Researcher: The target is nitrile hydratase subunit beta from Alphaproteobacteria, possibly just one domain: MNTANPQLEGLYLAVAAINRLLVEKGVLSHEEIQGALQAAERTVLADDKPLAVSTSHQKAIAFPIRLLLLANEASEQGTKCCFEDLAREVGRRT

The starting binder is an antibody Fv: VH: QVQLQQSGPRLVRPSQTLSLTCAISGDSVSTTGIIWSWIRQSPSRGLEWLGRTSYHSKWLNDYAVSVKSRITVNPDTSRNQFTLQLNSVTPEDTALYYCARADDSLSLFSEALDYWGQGTLVTVSS VL: QSALTQPASVSGSPGQSITISCTGTSSAKVRKYSLSWYQQHPDKAPKVLLYEGSKRPSGVSSRFSGSKSGNTASLTISGLQAEDQADYHCSSFRILKGIVFGGGTKLTVL

Co-folded model of the target and the binder:
């Protein structure tokens, strides 16, 4: 996925790197990271829609959370993935 | 009720192209969030995922590494079907071929195949 | 040489509970949300029994349940019935590799 905001793409990469380090240091497990990200996803999707919020808008807000969910899964699988591949998979599934 | 009906030749000669069709009723091949897949089954390798096609703003295809150089999966919206093409077949491609569907809106992490075609036994021999 | 390891066969008597294991390898770890189980009767296509490790699609009996301990997932069939005699396959979705299947387990009901 090409994002229109390179600074936001950089932020996704930084958070994914921090999550990997936390797992490597044994501070968190992949399951704990997944649980936290799934809770964030539920919060984005669960509440009363504000007036004029579309399904498309909710998908955009959820997209970085889902990207990090897949990055965490790829890390657990030991699979090297570029961000483009993960973004493509998020887009297919949402 | 979703149904997948397969068709195609049951005998293919080595080096030729295996071509199978999966016709869909009760759903659309272009439904966003639905994945259309080909799987084969043989005694020596068991169930083997071959590839998939799906529509989300554009057509997205993914193929198993083992067949990636020889496979194409093509959707056809006008006939509401999708096809498998496997080039340069050998007797090792002899298998029971299935088409199948997954509804990815159910999960980010899984690709559960909830509807399957009836299967087509394809023999590759001279 | 399956990425997921299943026993070749298991057997049980009507009314018993049996468990079929699916153990990951270095090439495919068992992850709850990526895991599915399929039942396949002779000469039939597979039918999904469980997805995300333990969720049942509509129409699947609650006699089928799933669990995971470490790198091993388990399908448990309680109250075994003659019609449960079939092949059972586990599968996992893997990023970049699509779906990988276990080698399958033949269940015999005695």
């Amino acid at each position: 996925m090409n994002t229109a905001n390179p600074q936001l793409e950089g932020l996704y990469l930084a958070v994914a790197a921090i999550n990997r380090l936390l797992v490597e240091k044994g501070v968190l497990s992949h399951e704990e990271i997944q649980g936290a990200l799934q809770a964030a996803e539920r919060t984005v999707l669960a509440d009363d829609k504000p007036l004029a919020v579309s399904t498309s808008h909710q998908k955009a807000i959820a997209f970085p959370i889902r990207l990090l969910l897949l990055a965490n899964e790829a890390s657990e699988q030991g699979t090297k993935c570029c961000f483009e591949d993960l973004a493509r998979e998020v887009g297919r599934r949402t | 009720q979703v149904q997948l009906q397969q068709s195609g030749p049951r005998l293919v000669r080595p080096s030729q192209t295996l071509s199978l069709t999966c016709a869909i009723s009760g759903d659309s091949v272009s439904t966003t969030g639905i994945i259309w897949s080909w799987i084969r089954q043989s005694p020596s390798r068991g169930l083997e995922w071959l590839g998939r096609t799906s529509y989300h703003s554009k057509w997205l295809n993914d193929y198993a590494v083992s067949v990636k150089s020889r496979i194409t999966v093509n959707p056809d919206t006008s006939r509401n079907q999708f096809t498998l093409q496997l080039n340069s077949v050998t007797p090792e491609d002899t298998a029971l071929y299935y088409c199948a569907r997954a509804d990815d809106s159910l999960s980010l992490f899984s690709e559960a195949l909830d509807y399957w075609g009836q299967g087509t036994l394809v023999t590759v021999s001279s | 040489q399956s990425a997921l390891t299943q026993p070749a066969s298991v057997s049980g008597s009507p009314g018993q509970s049996i468990t079929i294991s699916c153990t990951g390898t270095s090439s495919a770890k068992v992850r709850k949300y990526s895991l599915s189980w399929y039942q396949q009767h002779p000469d039939k296509a597979p039918k999904v029994l469980l997805y995300e490790g333990s969720k049942r699609p509509s129409g699947v009996s609650s006699r089928f349940s799933g669990s995971k301990s470490g790198n091993t997932a388990s399908l448990t069939i309680s109250g075994l019935q003659a019609e449960d005699q079939a092949d059972y396959h586990c599968s996992s979705f893997r990023i970049l590799k699509g779906i990988v299947f276990g080698g399958g387990t033949k269940l015999t009901v005695l």

Where do they meet?

Modeller: On a mostly helical surface. The heavy chain (HC) surrounds target Arg92 and Arg93 and covers Leu69 and Leu70, while the light chain (LC) faces Glu73, Glu76, Gln77 and Asp85. Binder residues carry HC or LC, unprefixed residues are the target's, and numbering is sequential along each chain. Every binding outcome is computed from a predicted structure, and neither is measured.

Researcher: Take the start as the parent. What does LC p.Phe93Ile do?

Modeller: LC Phe93, in CDR-L3, rests against Arg93, and its backbone hydrogen-bonds to Gln77. The design is predicted to bind more weakly. No reliable pose emerges, so a need for the ring is only a guess.

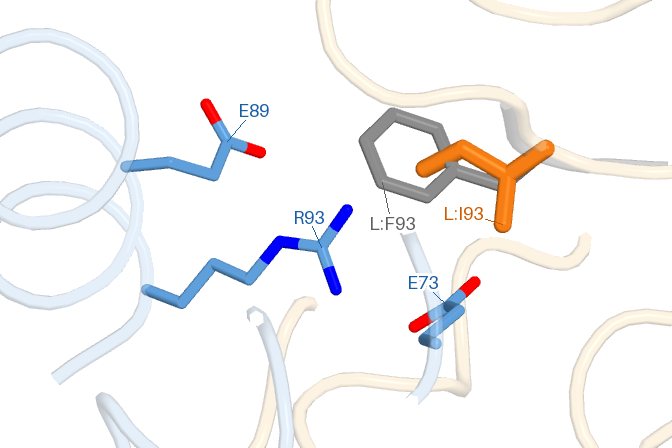
LC p.Phe93Ile, with the old side chain gray, the new one orange, and target Glu73, Glu89 and Arg93 blue. Each close-up shows one of several predicted models, with close polar atoms joined by dashes; some don't hold up in repeat predictions, and the text doesn't count them.

Researcher: And HC p.Arg52Glu/LC p.Arg94Tyr?

Modeller: HC Arg52, in CDR-H2, forms a salt bridge with Glu89 beside Arg92 and Arg93. LC Arg94 hydrogen-bonds to the Gln77 backbone. This pair is predicted to bind far more weakly, and its placement is uncertain. Glu89 may repel the new glutamate, though the mutations are not separated.

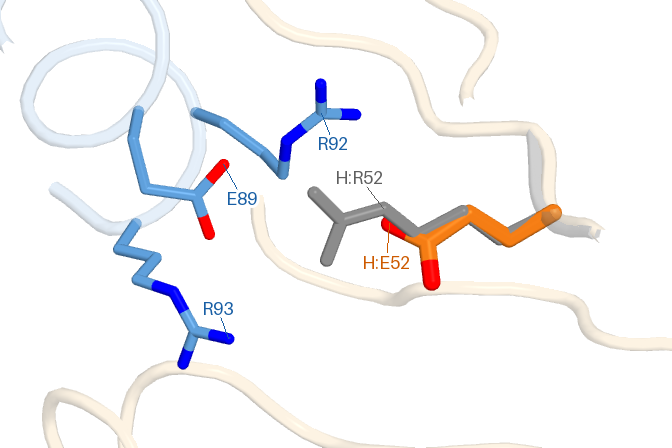
HC p.Arg52Glu, laid onto the parent's pose, near target Glu89, Arg92 and Arg93.

Researcher: What about HC p.Phe109Ile?

Modeller: This CDR-H3 ring lies across Gln34, Leu69, Leu70 and Glu73. With isoleucine, the Fv is predicted to bind more weakly. There is no dependable pose, but a smaller side chain probably covers the leucines less well.

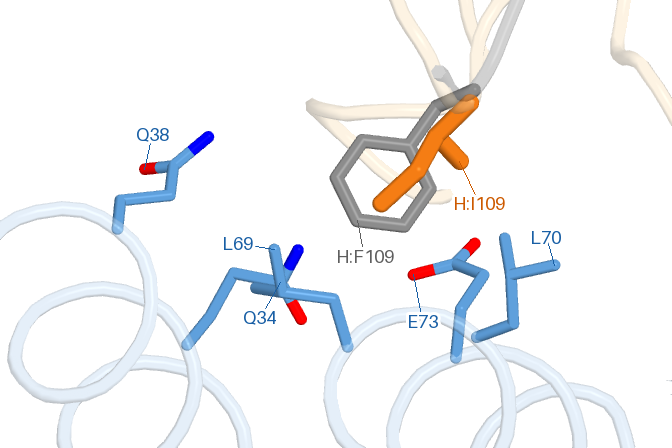
HC p.Phe109Ile near target Gln34, Leu69, Leu70 and Glu73.

Researcher: HC p.Asp104Ala/LC p.Leu96Lys?

Modeller: HC Asp104 makes a salt bridge with Arg93, and LC Leu96 touches Cys81 and Asp85. The design is predicted to bind far more tightly and becomes the parent. The alanine sits against Arg92 and Arg93, while the lysine pairs with Asp85 and hydrogen-bonds to the Lys80 backbone. Matching Asp85's charge plausibly helps, but either mutation could be responsible.

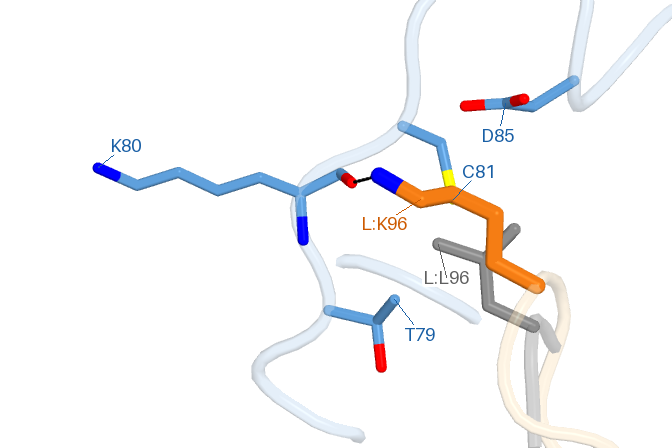
LC p.Leu96Lys beside target Lys80, Cys81 and Asp85.

Researcher: How does LC p.Ser34Lys/LC p.Arg94Asn compare?

Modeller: LC Ser34, in CDR-L1, hydrogen-bonds to Glu73 and Gln77, and LC Arg94 leans on Gln77. Predicted binding is about the same, so the parent stays. The lysine only grazes the serine's partners, while the asparagine hydrogen-bonds to Thr79, perhaps compensating.

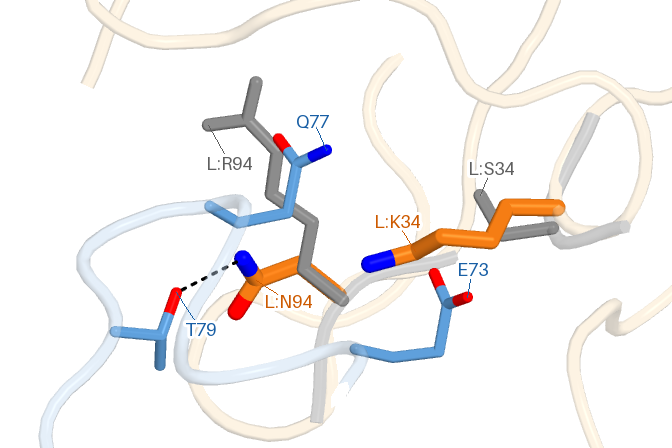
LC p.Ser34Lys/LC p.Arg94Asn with target Glu73, Gln77 and Thr79.

Researcher: And HC p.Arg52Phe/HC p.Glu111Phe?

Modeller: HC Arg52 pairs with Glu89, and HC Glu111 with Arg93. The design is predicted to bind far more weakly, without a trustworthy pose. Trading two salt bridges for rings probably suits this charged patch poorly.

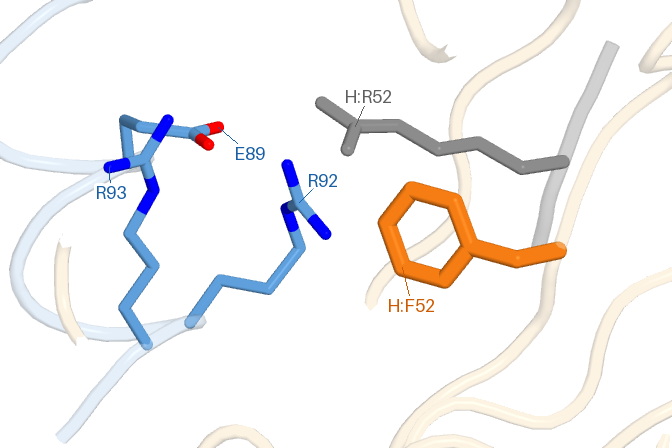
HC p.Arg52Phe near target Glu89, Arg92 and Arg93.

Researcher: What happens with HC p.Ser110Met/LC p.Ser34Tyr?

Modeller: HC Ser110 hydrogen-bonds through its backbone to Arg93, and LC Ser34 bonds to Glu73 and Gln77. Replacing both gives much weaker predicted binding. Methionine keeps the backbone bond, but tyrosine lies against Glu73 without the serine's hydrogen bonds. Bulk at either position may be the problem.

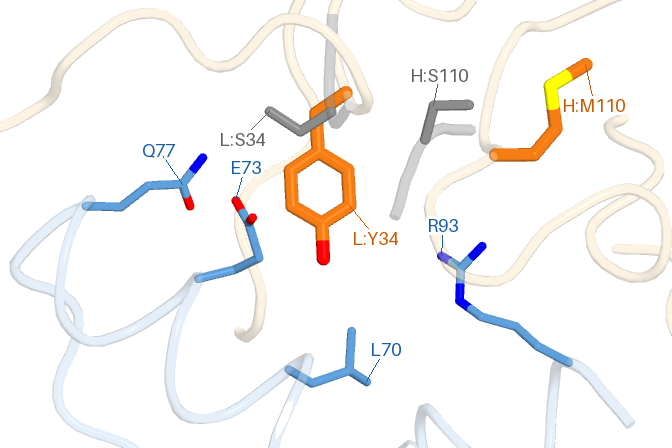
HC p.Ser110Met/LC p.Ser34Tyr with target Leu70, Glu73, Gln77 and Arg93.

Researcher: HC p.Ile35Met/HC p.Ser105Ile?

Modeller: HC Ile35, in CDR-H1, contacts Arg92, while HC Ser105 just brushes Arg93. This variant is predicted to bind far more weakly. Methionine reaches both arginines, the new isoleucine finds no lasting partner, and HC Ser54 loses its packing against Arg92. These shifts hardly explain so large a drop.

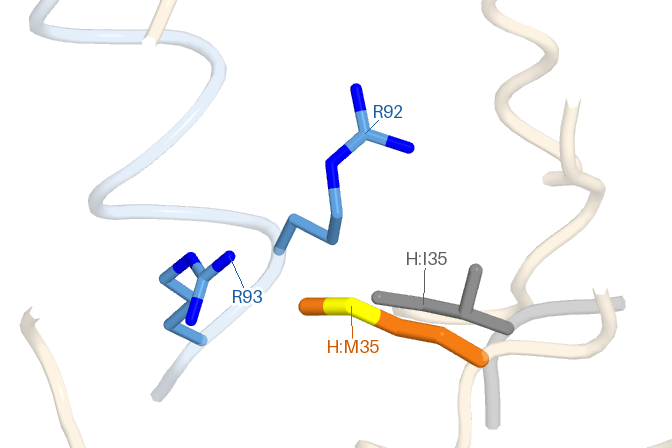
HC p.Ile35Met beside target Arg92 and Arg93.

Researcher: What does LC p.Tyr33Ser do?

Modeller: This CDR-L1 tyrosine rests on Gln34. With serine, the Fv is predicted to bind more tightly, and the mutation is carried forward. The serine hydrogen-bonds to Glu73, as does the LC Ser34 backbone, and LC Ser92 gains a bond to Gln77. Removing the ring may let the loop settle against the helix.

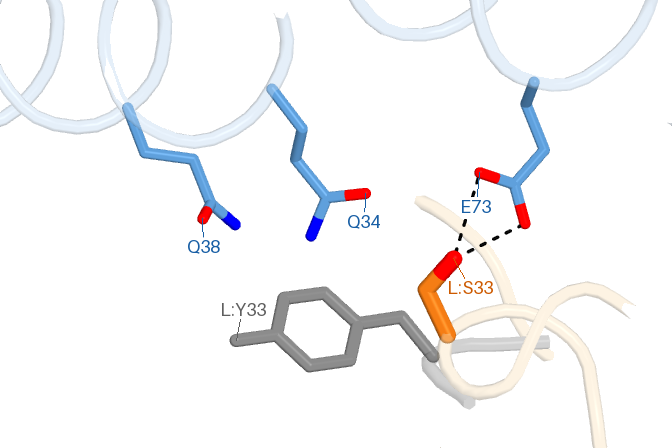
LC p.Tyr33Ser near target Gln34, Gln38 and Glu73.

Researcher: And HC p.Ser110Gly/LC p.Lys96Gly?

Modeller: The HC Ser110 backbone holds Arg93, while LC Lys96 contacts Lys80 and Cys81 and pairs with Asp85. The double glycine design is predicted to bind more weakly. The Arg93 bond survives, but the Asp85 salt bridge goes. That loss is a likely cause, though looser loops could contribute.

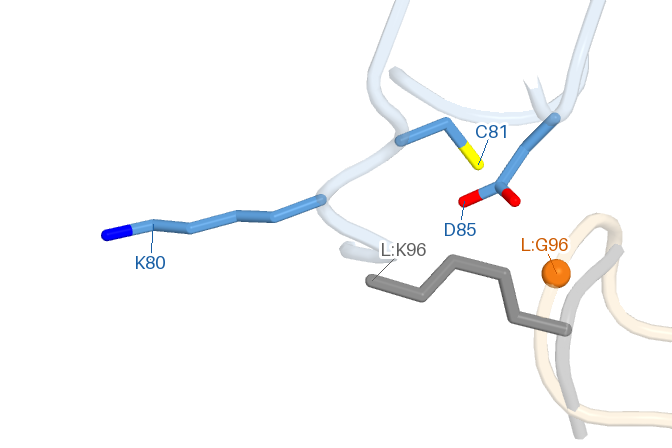
LC p.Lys96Gly with target Lys80, Cys81 and Asp85.

Researcher: What about LC p.Arg31Ser/LC p.Arg94Tyr?

Modeller: LC Arg31 forms salt bridges with Glu31, Glu73 and Glu76 and a hydrogen bond with Gln34. Both arginines touch Gln77. The pair is predicted to bind more tightly, making this the parent. Serine hydrogen-bonds to Glu73 and touches Glu76, tyrosine stays against Gln77, and the LC Lys29 backbone bond shifts from Glu76 to Gln77. The contacts do not clearly explain the gain, though salt bridges can cost as much in lost hydration as they return.

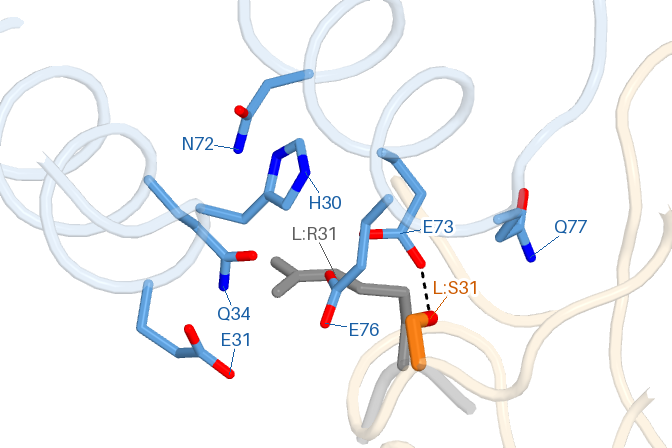
LC p.Arg31Ser among target Glu31, Gln34, Glu73, Glu76 and Gln77.

Researcher: LC p.Ala28Val?

Modeller: LC Ala28 only skims Gln77. Predicted binding is essentially unchanged. Valine skims it too, suggesting a peripheral position.

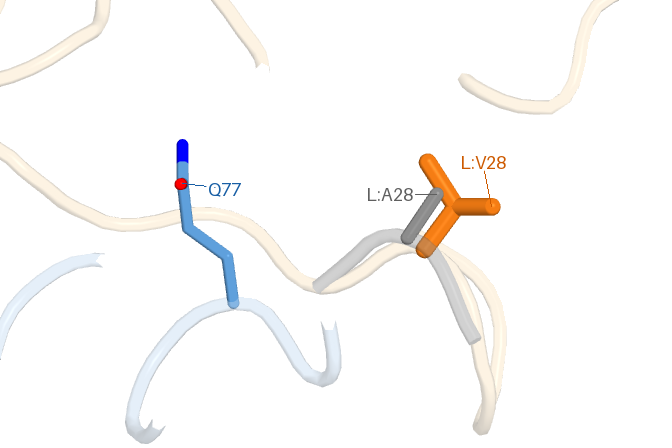
LC p.Ala28Val near target Gln77.

Researcher: How about HC p.His56Asn/LC p.Tyr94Phe?

Modeller: HC His56, in CDR-H2, hydrogen-bonds to the backbones of Gly91 and Thr94 and touches Arg92. LC Tyr94 lies against Gln77. The design is predicted to bind about as tightly as the parent. Asparagine bonds to the Gly91, Arg92 and Thr94 backbones, and phenylalanine still meets Gln77, so both roles seem preserved.

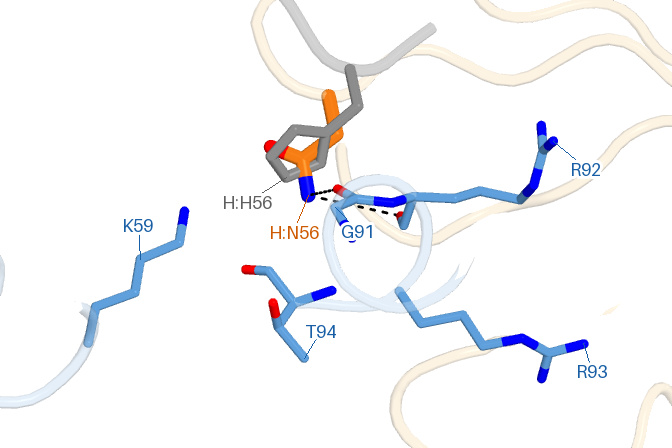
HC p.His56Asn beside target Gly91, Arg92 and Thr94.

Researcher: And LC p.Ser27Leu/LC p.Ile95Tyr?

Modeller: LC Ser27 sits at the fringe of Gln77, Gly78 and Thr79, while LC Ile95 nestles against Leu70, Cys81 and Asp85. Here the Fv is predicted to bind more weakly. Leucine remains marginal. Tyrosine keeps Leu70 but otherwise meets Glu73, Leu86 and Glu89, and HC His56 loses Thr94. The larger ring may shift the fit, although its effect is not isolated.

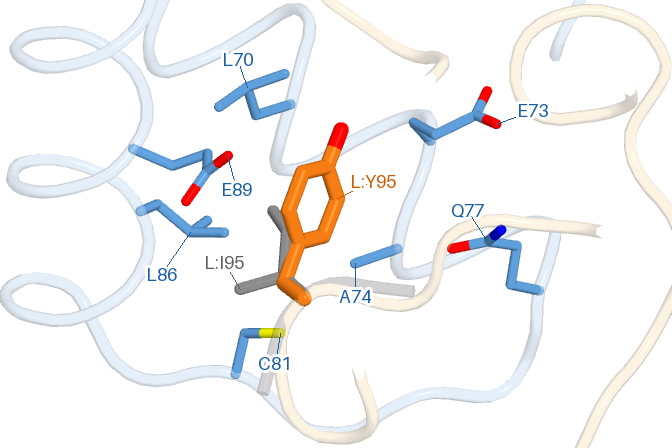
LC p.Ile95Tyr among target Leu70, Glu73, Cys81, Leu86 and Glu89.

Researcher: HC p.Arg52Trp/LC p.Phe93His?

Modeller: HC Arg52 pairs with Glu89 and touches Arg92, and LC Phe93 now rests on Glu89. This combination is predicted to bind more weakly. Tryptophan keeps only Arg92, and histidine hydrogen-bonds to Arg93. HC Ile35 and HC Ser54 lose interactions with Arg92, and HC Asn61 with Arg88, so the bulky tryptophan may disturb its neighbours.

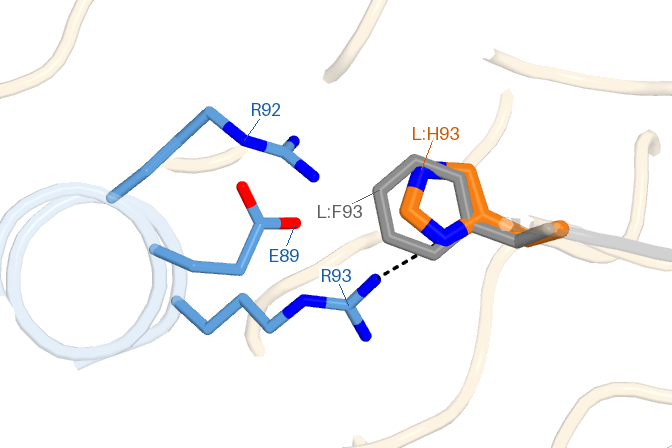
LC p.Phe93His near target Glu89, Arg92 and Arg93.

Researcher: What of HC p.Arg52Ser/LC p.Lys96Arg?

Modeller: The parent's residues form salt bridges with Glu89 and Asp85, respectively. The binding prediction hardly moves. Serine makes no lasting contact, arginine maintains the Asp85 bridge, and HC Glu111 gains one with Arg92. The Glu89 bridge therefore seems dispensable, at least in this combination.

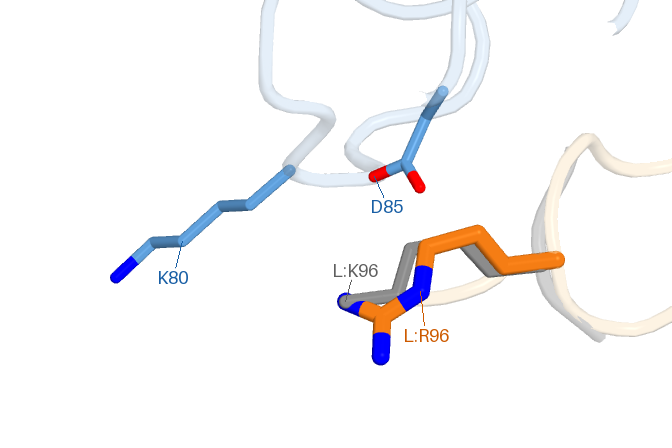
LC p.Lys96Arg with target Lys80 and Asp85.

Researcher: And HC p.Ala104Ser?

Modeller: HC Ala104 sits against Arg93. The serine version is predicted to bind about equally well. It keeps that contact, so either small side chain appears to fit.

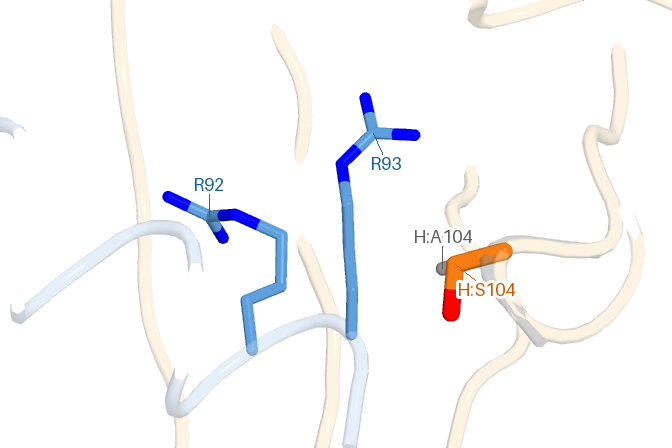
HC p.Ala104Ser beside target Arg92 and Arg93.

Researcher: What does HC p.His56Asn/LC p.Val30Ile do?

Modeller: HC His56 bonds to the Gly91 and Thr94 backbones, and LC Val30 scarcely reaches Glu76. Predicted binding stays level with the parent's. Asparagine bonds to the Gly91 and Arg92 backbones, probably an even exchange, and isoleucine remains at the edge.

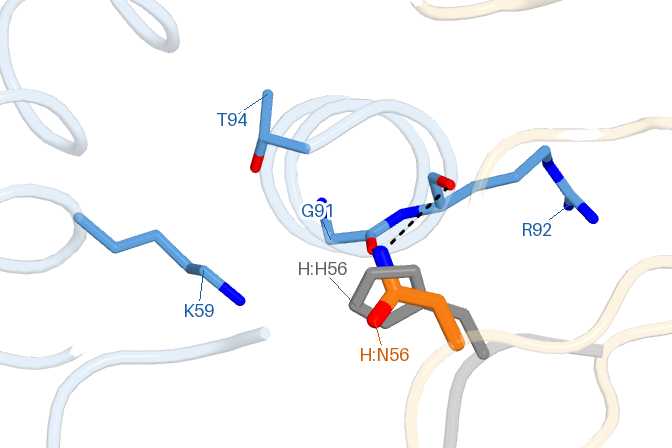
HC p.His56Asn with target Lys59, Gly91, Arg92 and Thr94.

Researcher: Which design ranks highest overall?

Modeller: The one carrying HC p.Asp104Ala/LC p.Arg31Ser/LC p.Tyr33Ser/LC p.Arg94Tyr/LC p.Leu96Lys, which is predicted to bind far more tightly than the start: VH: QVQLQQSGPRLVRPSQTLSLTCAISGDSVSTTGIIWSWIRQSPSRGLEWLGRTSYHSKWLNDYAVSVKSRITVNPDTSRNQFTLQLNSVTPEDTALYYCARADASLSLFSEALDYWGQGTLVTVSS VL: QSALTQPASVSGSPGQSITISCTGTSSAKVSKSSLSWYQQHPDKAPKVLLYEGSKRPSGVSSRFSGSKSGNTASLTISGLQAEDQADYHCSSFYIKKGIVFGGGTKLTVL

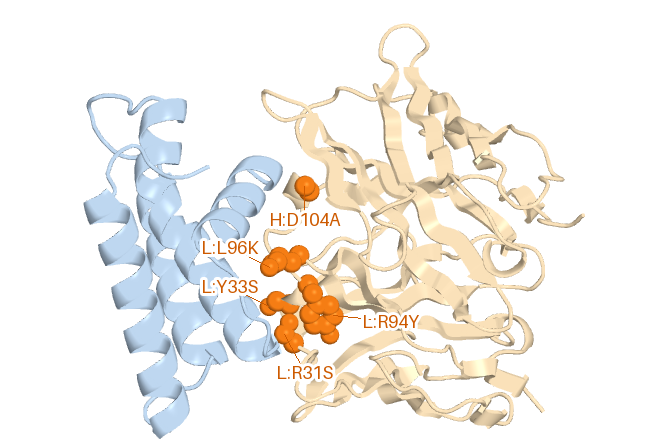
The whole complex, with the target pale blue, the binder pale orange and side chains that differ from the start as orange spheres.

Researcher: So what does this target want from a binder?

Modeller: The predictions favor hydrophobic cover around Leu69 and Leu70, supplied by HC Leu108, HC Phe109 and LC Ile95. Near Glu73 and Gln77, they favor small hydrogen-bonding residues, with serines at LC 31, 33 and 34, and accept either tyrosine or phenylalanine at LC 94. Asp85 is well matched by lysine or arginine at LC 96. Around Arg92 and Arg93, the favored designs retain acidic HC Asp62 and HC Glu111, with a small neutral residue at HC 104 and a hydrogen-bond donor at HC 56.

The predictions argue against replacing HC Phe109 or LC Phe93 with isoleucine. Other warnings come only from paired mutations and are less certain: acidic or aromatic residues at HC 52, a ring at HC 111, tyrosine at LC 34 or 95, methionine at HC 35 or 110, and glycine at LC 96 or HC 110.